Biochemist: The target is a berberine/berberine-like domain-containing protein from Rhizoctonia solani: MLFPNPKNRAIASRLIPKSLFGAGNASDLVDAALETITRSSGAASFYFATPFLYDVKKTQQGESSVTPAWRDAVWHALVDVEWPWDGSVSEAKATYEKASHAMDPLRKLTPGGGAYQNEADVYEPDFTQSFWGSNYAKLLQAKNKYDPDGLLDCWHCVGWKGKKMPIASCYL

The starting design is a 63-residue minibinder: MLTYAEARAAMLAVVAFIKANIDDPGLRIFRHVERHPSDLPDDDPYRYTVTVTITYDPDRARR

Predicted starting complex, target first:
């Protein structure tokens, strides 16, 4: 039995640090969040969970694979923009670009910050910093050690070969 | 549904609440904001819904 998904969604996300909740920043944060909603064409969702802190136990003292920005984050901002299930490639690209640009006000407030890879903007600027931060170099070394021929490649993954990979045409 | 100014005020209130409680590890807040087209194109063409869910986990407060 078929259960079709009636809509496709383009997503962008941003981790918002505790420091932006200080006395001088609340109006800037709210104005940036409202501008993100405005740029998304009206169907944007912001999901917040506080506190976002967790304890790293001694047996887990190795670096996490995700950006360290998760340790300081108290908000997970997410915007999604819908496009029709039967939409063209150009409609899909325009919608992904809209979602990506909608997040730019919050990116501006969070320089060097992070984003959640599982709800990632297809066109995430500086994606290695956003998804892995300072952990990227070590992850790339491990990737190259265990996959020296680059057989495991995907869009914006560790060691991604870039827009000329055969499957990238879906996003270009 | 809210006007833009009312939604902005609601969002500022949520930020103030988070700030006042930001060091309480038992507190969790979920906020969802939607912008909706309006039928009145000569006025503010949008209205807003702000939904706030607040839960408290006392077991986390002891961490």
């Amino acid at each position: 039995m078929l259960f079709p998904n009636p809509k496709n969604r383009a997503i962008a996300s941003r981790l918002i640090p505790k420091s932006l909740f200080g006395a001088g920043n609340a109006s800037d944060l709210v104005d940036a969040a409202l501008e993100t909603i405005t740029r998304s064409s009206g169907a944007a969702s912001f999901y917040f969970a506080t506190p976002f802190l967790y304890d790293v136990k001694k047996t887990q003292q190795g670096e996490s694979s995700v950006t360290p920005a998760w340790r300081d984050a108290v908000w997970h901002a997410l915007v999604d923009v819908e496009w029709p299930w039967d939409g063209s490639v150009s409609e899909a690209k325009a919608t992904y670009e809209k979602a990506s640009h909608a997040m730019d006000p919050l990116r501006k407030l969070t320089p060097g910050g992070g984003a959640y890879q599982n709800e990632a903007d297809v066109y995430e600027p500086d994606f290695t910093q956003s998804f892995w931060g300072s952990n990227y170099a070590k992850l790339l070394q491990a990737k190259n050690k265990y996959d020296p021929d680059g057989l495991l490649d995907c869009w914006h993954c560790v060691g991604w070969k870039g827009k000329k990979m055969p499957i990238a045409s879906c996003y270009l | 549904m809210l006007t833009y100014a009312e939604a902005r005020a609601a969002m500022l209130a949520v930020v103030a609440f988070i700030k006042a409680n930001i060091d309480d590890p038992g507190l969790r807040i979920f906020r969802h904001v939607e912008r909706h087209p309006s039928d009145l194109p000569d006025d503010d063409p949008y209205r807003y819904t702000v939904t706030v869910t607040i839960t408290y986990d006392p077991d986390r407060a002891r961490r």

How does it sit?

Structural biologist: Nothing here is measured: structures and binding effects alike are a model's predictions. The binder's first helix lays Tyr4, Met11, Leu12, Val15 and Ile18 across a hydrophobic surface formed by target Phe21, Ala26, Val30, Leu34 and Trp75. Its first strand runs past target Ser45, Tyr47 and Phe48. Each step mutates the template, meaning the best design so far, and is compared with it.

Biochemist: What does Arg8Ile do, in the first helix?

Structural biologist: It is predicted to impair binding severely, leaving no reliable pose. Arg8 forms a salt bridge with target Asp31, hydrogen-bonds to Ser27 and rests on Leu34. Isoleucine can make neither polar interaction, which probably explains the loss.

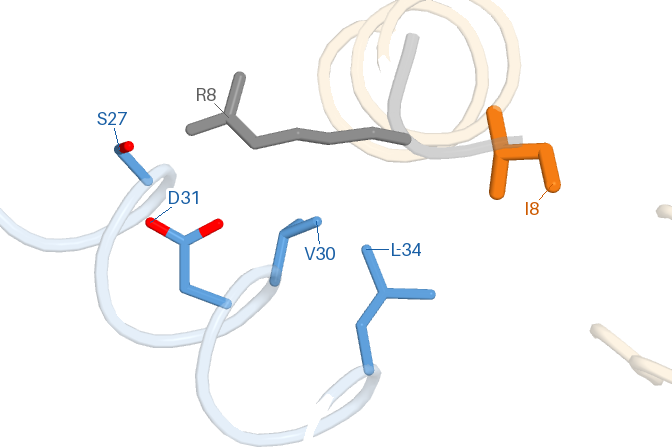
Arg8Ile overlaid on the template's pose near target Ser27, Asp31 and Leu34, with the old side chain gray, the new one orange and target residues blue. Only one of the repeated predictions is pictured each time, with dashes for its possible hydrogen bonds; a bond that most other predictions lack is treated as absent in the text.

Biochemist: And Ile22Leu/His32Arg?

Structural biologist: That variant is far less likely to bind, by the model, and has no dependable placement. In the template, loop residue Ile22 touches target Lys18 and Val74, while His32, on the strand, hydrogen-bonds to target Ser45. A long arginine may not reproduce that bond, but either mutation could be responsible.

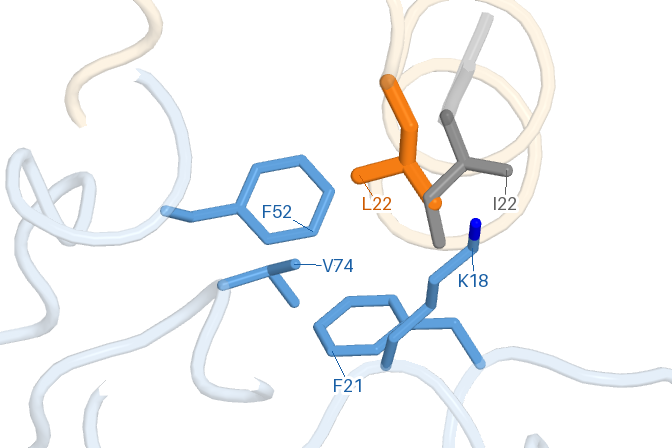
Ile22Leu with target Lys18, Phe21 and Val74.

Biochemist: What about Arg8Met?

Structural biologist: Binding is predicted to be greatly impaired, with the pose uncertain. Methionine is long and flexible like arginine but has no charge to offer target Asp31, so reach alone seems insufficient.

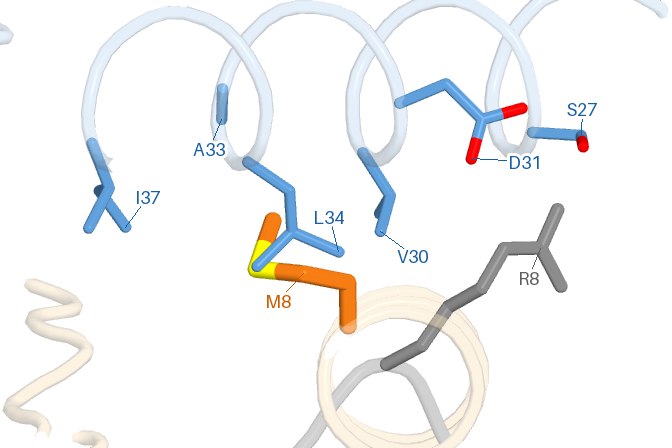
Arg8Met overlaid on the template's pose, near target Ser27, Asp31 and Leu34.

Biochemist: How does Ile18Phe/Ile29Ser fare?

Structural biologist: It is less likely to bind, by the model. At the helix's end, Phe18 keeps isoleucine's contacts with target Phe21 and Trp75 and adds Phe48 and Val74. Ser29, on the strand, only grazes target Phe48, much as Ile29 does. Other helix and loop contacts appear, but binder Arg31 loses target Trp75, Val33 loses Ile37, and Arg35 loses its hydrogen bond to the Thr38 backbone. The pair may gain packing at the expense of the strand's fit.

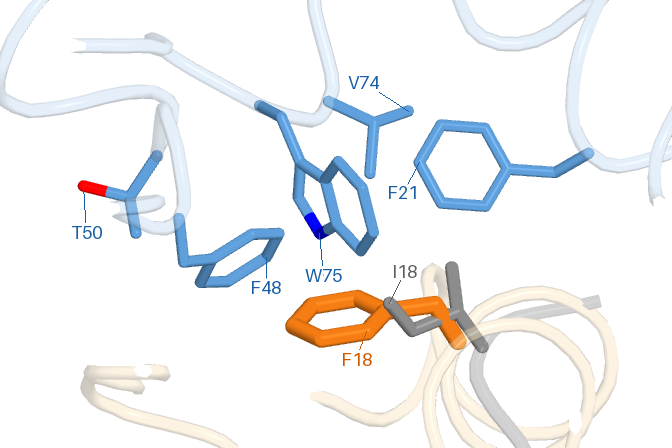
Ile18Phe among target Phe21, Phe48, Val74 and Trp75.

Biochemist: Suppose the mutations are Ile18Val/Val33Ala.

Structural biologist: They are predicted to impair binding, and the pose becomes unreliable. Both shorten hydrophobic side chains: Ile18 lies against target Phe21 and Trp75, and strand residue Val33 against target Ile37. Either could leave a gap.

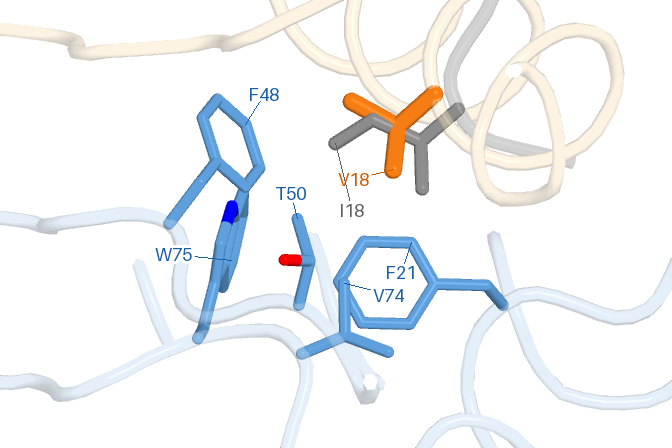
Ile18Val beside target Phe21 and Trp75.

Biochemist: What comes of Val15Thr/Pro25Asp?

Structural biologist: By the model, it is much less likely to bind, with no settled pose. Val15, in the helix, nestles against target Phe21, Ala26 and Trp75, where threonine would introduce a hydroxyl. Pro25, in a loop, makes no consistent target contact. This step cannot separate their effects.

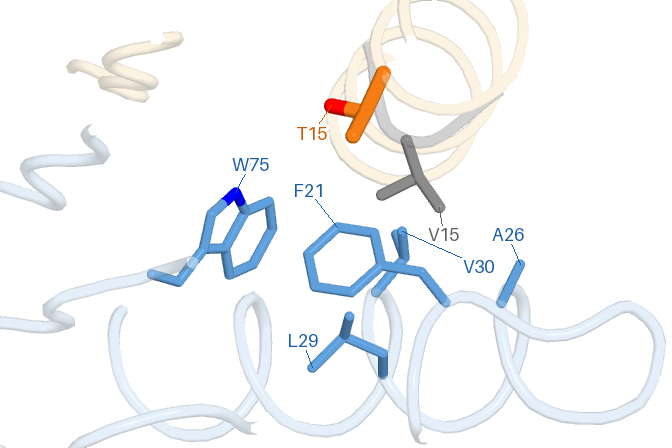
Val15Thr overlaid on the template's pose, near target Phe21, Ala26 and Trp75.

Biochemist: And Ile29Val?

Structural biologist: It is predicted to impair binding sharply, and no trustworthy pose emerges. Ile29 only brushes target Phe48 and Thr50, and the variant containing Ser29 keeps a pose, so the contacts don't explain this.

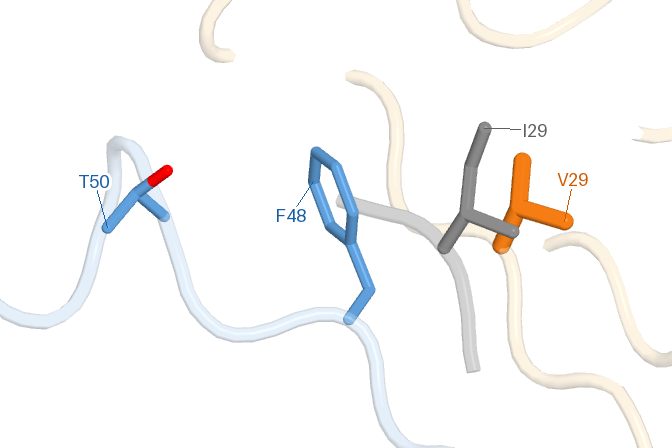
Ile29Val near target Phe48 and Thr50.

Biochemist: What does Val15Thr do by itself?

Structural biologist: Alone, it is enough to make the design far less likely to bind, by the model, again without a reliable pose. Threonine has nearly valine's shape, so the probable cost is burying a polar group against target Phe21, Ala26 and Trp75.

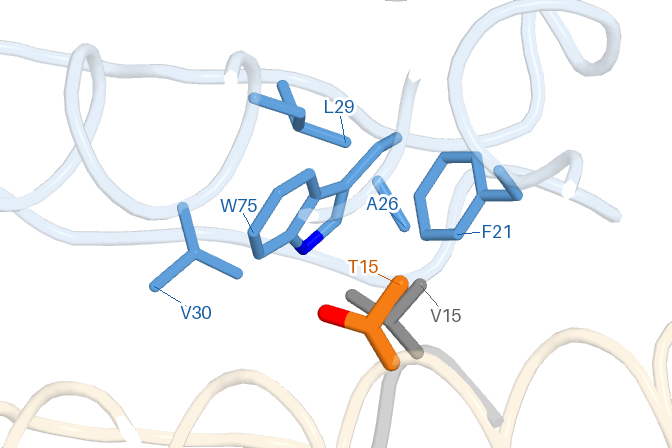
Val15Thr among target Phe21, Ala26 and Trp75.

Biochemist: How about Ile22Glu?

Structural biologist: This is predicted to improve binding, and the variant becomes the template. Glu22 gives up isoleucine's contact with target Val74 but stays against Lys18. A negative charge plausibly suits that lysine, although no salt bridge is modelled. Binder Arg63, at the chain's end, also picks up target Tyr54.

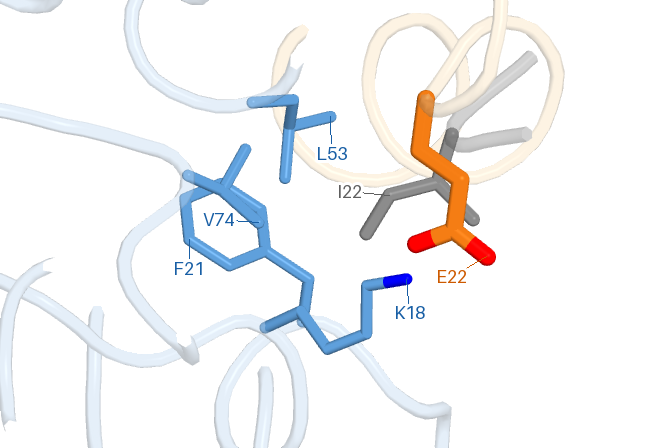
Ile22Glu with target Lys18 and Val74.

Biochemist: What happens with Leu12Tyr/Leu27Val?

Structural biologist: The design is far less likely to bind, by the model, and cannot be placed reliably. Leu12 sits on target Ala26 and Val30, where a tyrosine ring may be too bulky. Leu27, on the strand, has no stable target contact, but changing it could disturb the binder's fold.

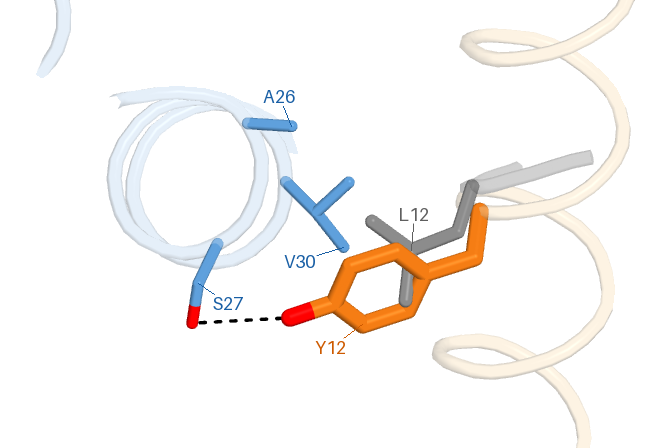
Leu12Tyr beside target Ala26 and Val30.

Biochemist: And Lys19Arg, at the end of the helix?

Structural biologist: Predicted binding is essentially unchanged, so the template keeps lysine. Where Lys19 leans on target Phe21, arginine hydrogen-bonds to that residue's backbone and touches Gly22. Binder Arg63, meanwhile, loses target Tyr54. An extra hydrogen bond need not bring a net gain.

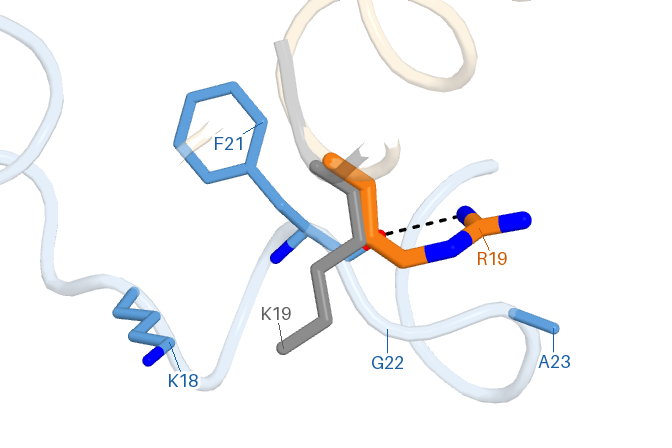
Lys19Arg near target Phe21 and Gly22.

Biochemist: What does Arg8Met do with Glu22 present?

Structural biologist: It is again predicted to impair binding severely, with no clear pose. Glu22 apparently cannot make up for losing the polar links to target Asp31 and Ser27.

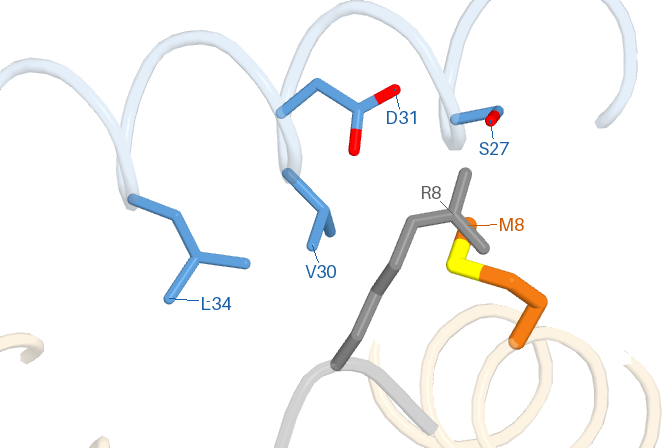
Arg8Met overlaid on the template's pose, near target Ser27, Val30, Asp31 and Leu34.

Biochemist: What about Val15Ile/Arg63Ile?

Structural biologist: By the model, this pair is much less likely to bind, and its placement is uncertain. An extra carbon at position 15 may crowd target Phe21 and Ala26; taken with the threonine result, that suggests a snug, nonpolar site. However, replacing Arg63, which touches target Tyr54, could also contribute.

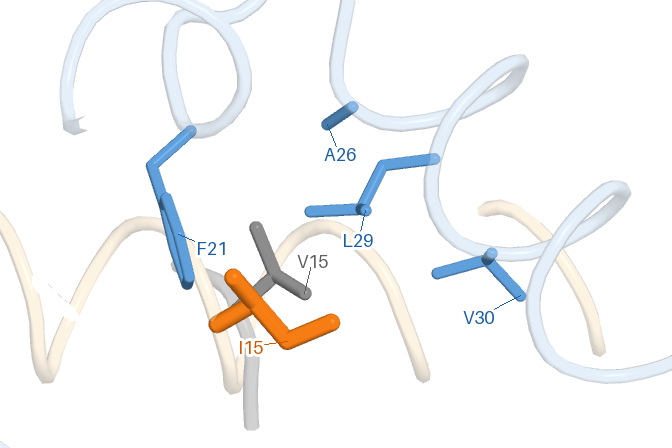
Val15Ile overlaid on the template's pose, near target Phe21 and Ala26.

Biochemist: And Arg8Met/Tyr48Phe?

Structural biologist: A large impairment of binding is predicted, without a credible pose. Binder Tyr48, on the second strand, only skims target Leu34, and removing its hydroxyl brings no rescue. Arg8Met, which forfeits the salt bridge to target Asp31, is sufficient to account for this.

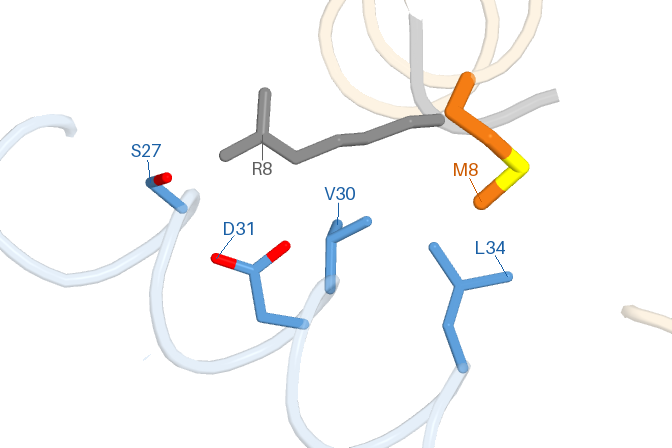
Arg8Met overlaid on the template's pose, beside target Asp31 and Leu34.

Biochemist: How does Arg31Met fare, on the first strand?

Structural biologist: It is far more likely to bind, by the model, and becomes the template. Arg31 lies against target Phe48 and Trp75. Met31 keeps Trp75, trades Phe48 for Phe46, and forms a backbone-to-backbone hydrogen bond with Phe46. An uncharged, flexible side chain probably fits better among these rings, letting the strands pair more closely.

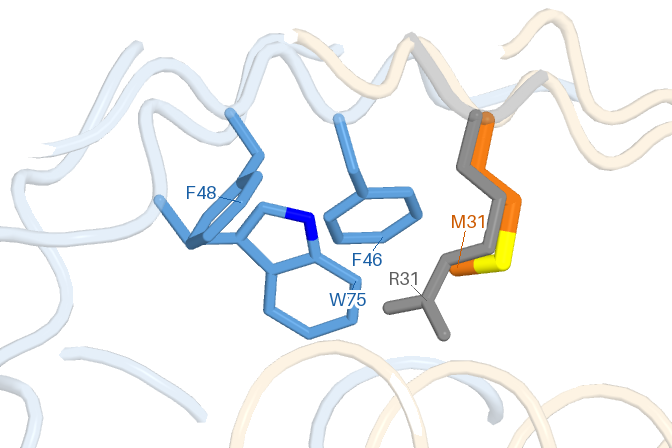
Arg31Met among target Phe46, Phe48 and Trp75.

Biochemist: What about Lys19Arg/Phe30Asp?

Structural biologist: Together they are predicted to improve binding, and both enter the template. Arg19 swaps lysine's packing on target Phe21 for a hydrogen bond to its backbone, keeps Gly22 and reaches Ala23. On the strand, Asp30 loses phenylalanine's contact with target Ser45, stays against Tyr47 and hydrogen-bonds to the Phe48 backbone.

Nearby, binder Ile29 exchanges its backbone bond to target Phe48 for one to Trp75, while binder Val14 gains Trp75 and Arg28 gains Phe48. Lys19Arg alone is neutral on the earlier template, which hints at Asp30, but neither is isolated here.

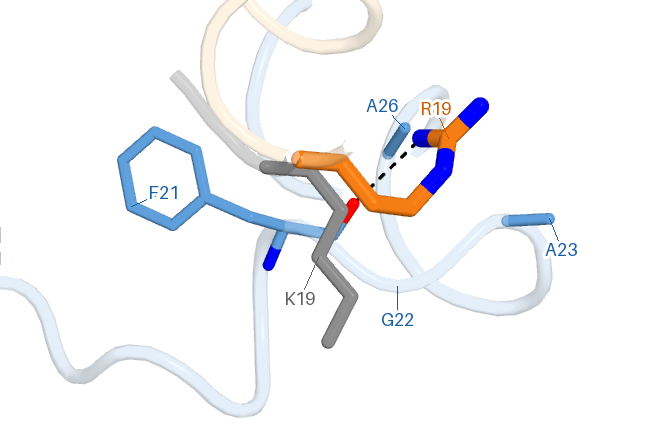
Lys19Arg with target Phe21, Gly22 and Ala23.

Biochemist: Which design comes out best?

Structural biologist: The one carrying Lys19Arg/Ile22Glu/Phe30Asp/Arg31Met: MLTYAEARAAMLAVVAFIRANEDDPGLRIDMHVERHPSDLPDDDPYRYTVTVTITYDPDRARR

By the model, it is far more likely to bind than the starting design, and its interface is predicted with confidence.

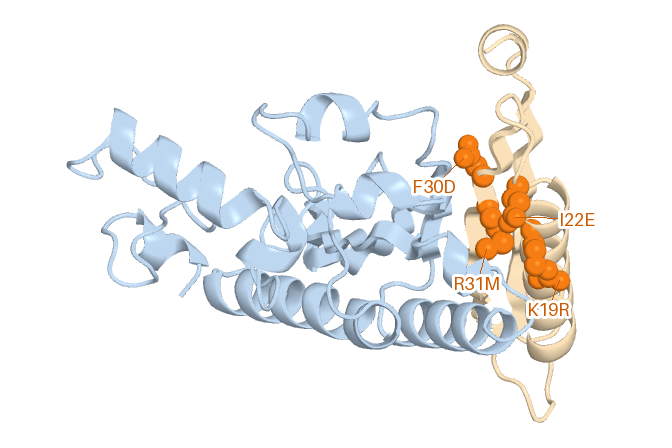
The whole final complex, with the target pale blue, the binder pale orange and side chains that differ from the start as orange spheres.

Biochemist: So what does this target want from a binder?

Structural biologist: The predictions favor a helix with a nonpolar face and a strand that pairs with the target's own. On the helix, they favor Arg8 opposite target Asp31 and a small, nonpolar Val15 against Phe21, Ala26 and Trp75. Binder Tyr4, Met11, Leu12 and Ile18 complete that face, and Glu22 suits the loop beside target Lys18.

On the strand, they favor hydrophobic Met31 against target Phe46 and Trp75, with binder residues 31, 33 and 35 bonding backbone to backbone with target Phe46, Ala44 and Gly42. Arg19 and Asp30, both bonding to target backbone, are favored as a pair.

They argue against a hydrophobic replacement for Arg8, a hydroxyl at binder position 15, and valine at 29, though that last effect is unexplained. Resizing Leu12, Val15, Ile18 or Val33, or replacing His32, also looks risky, but that evidence comes only from paired mutations.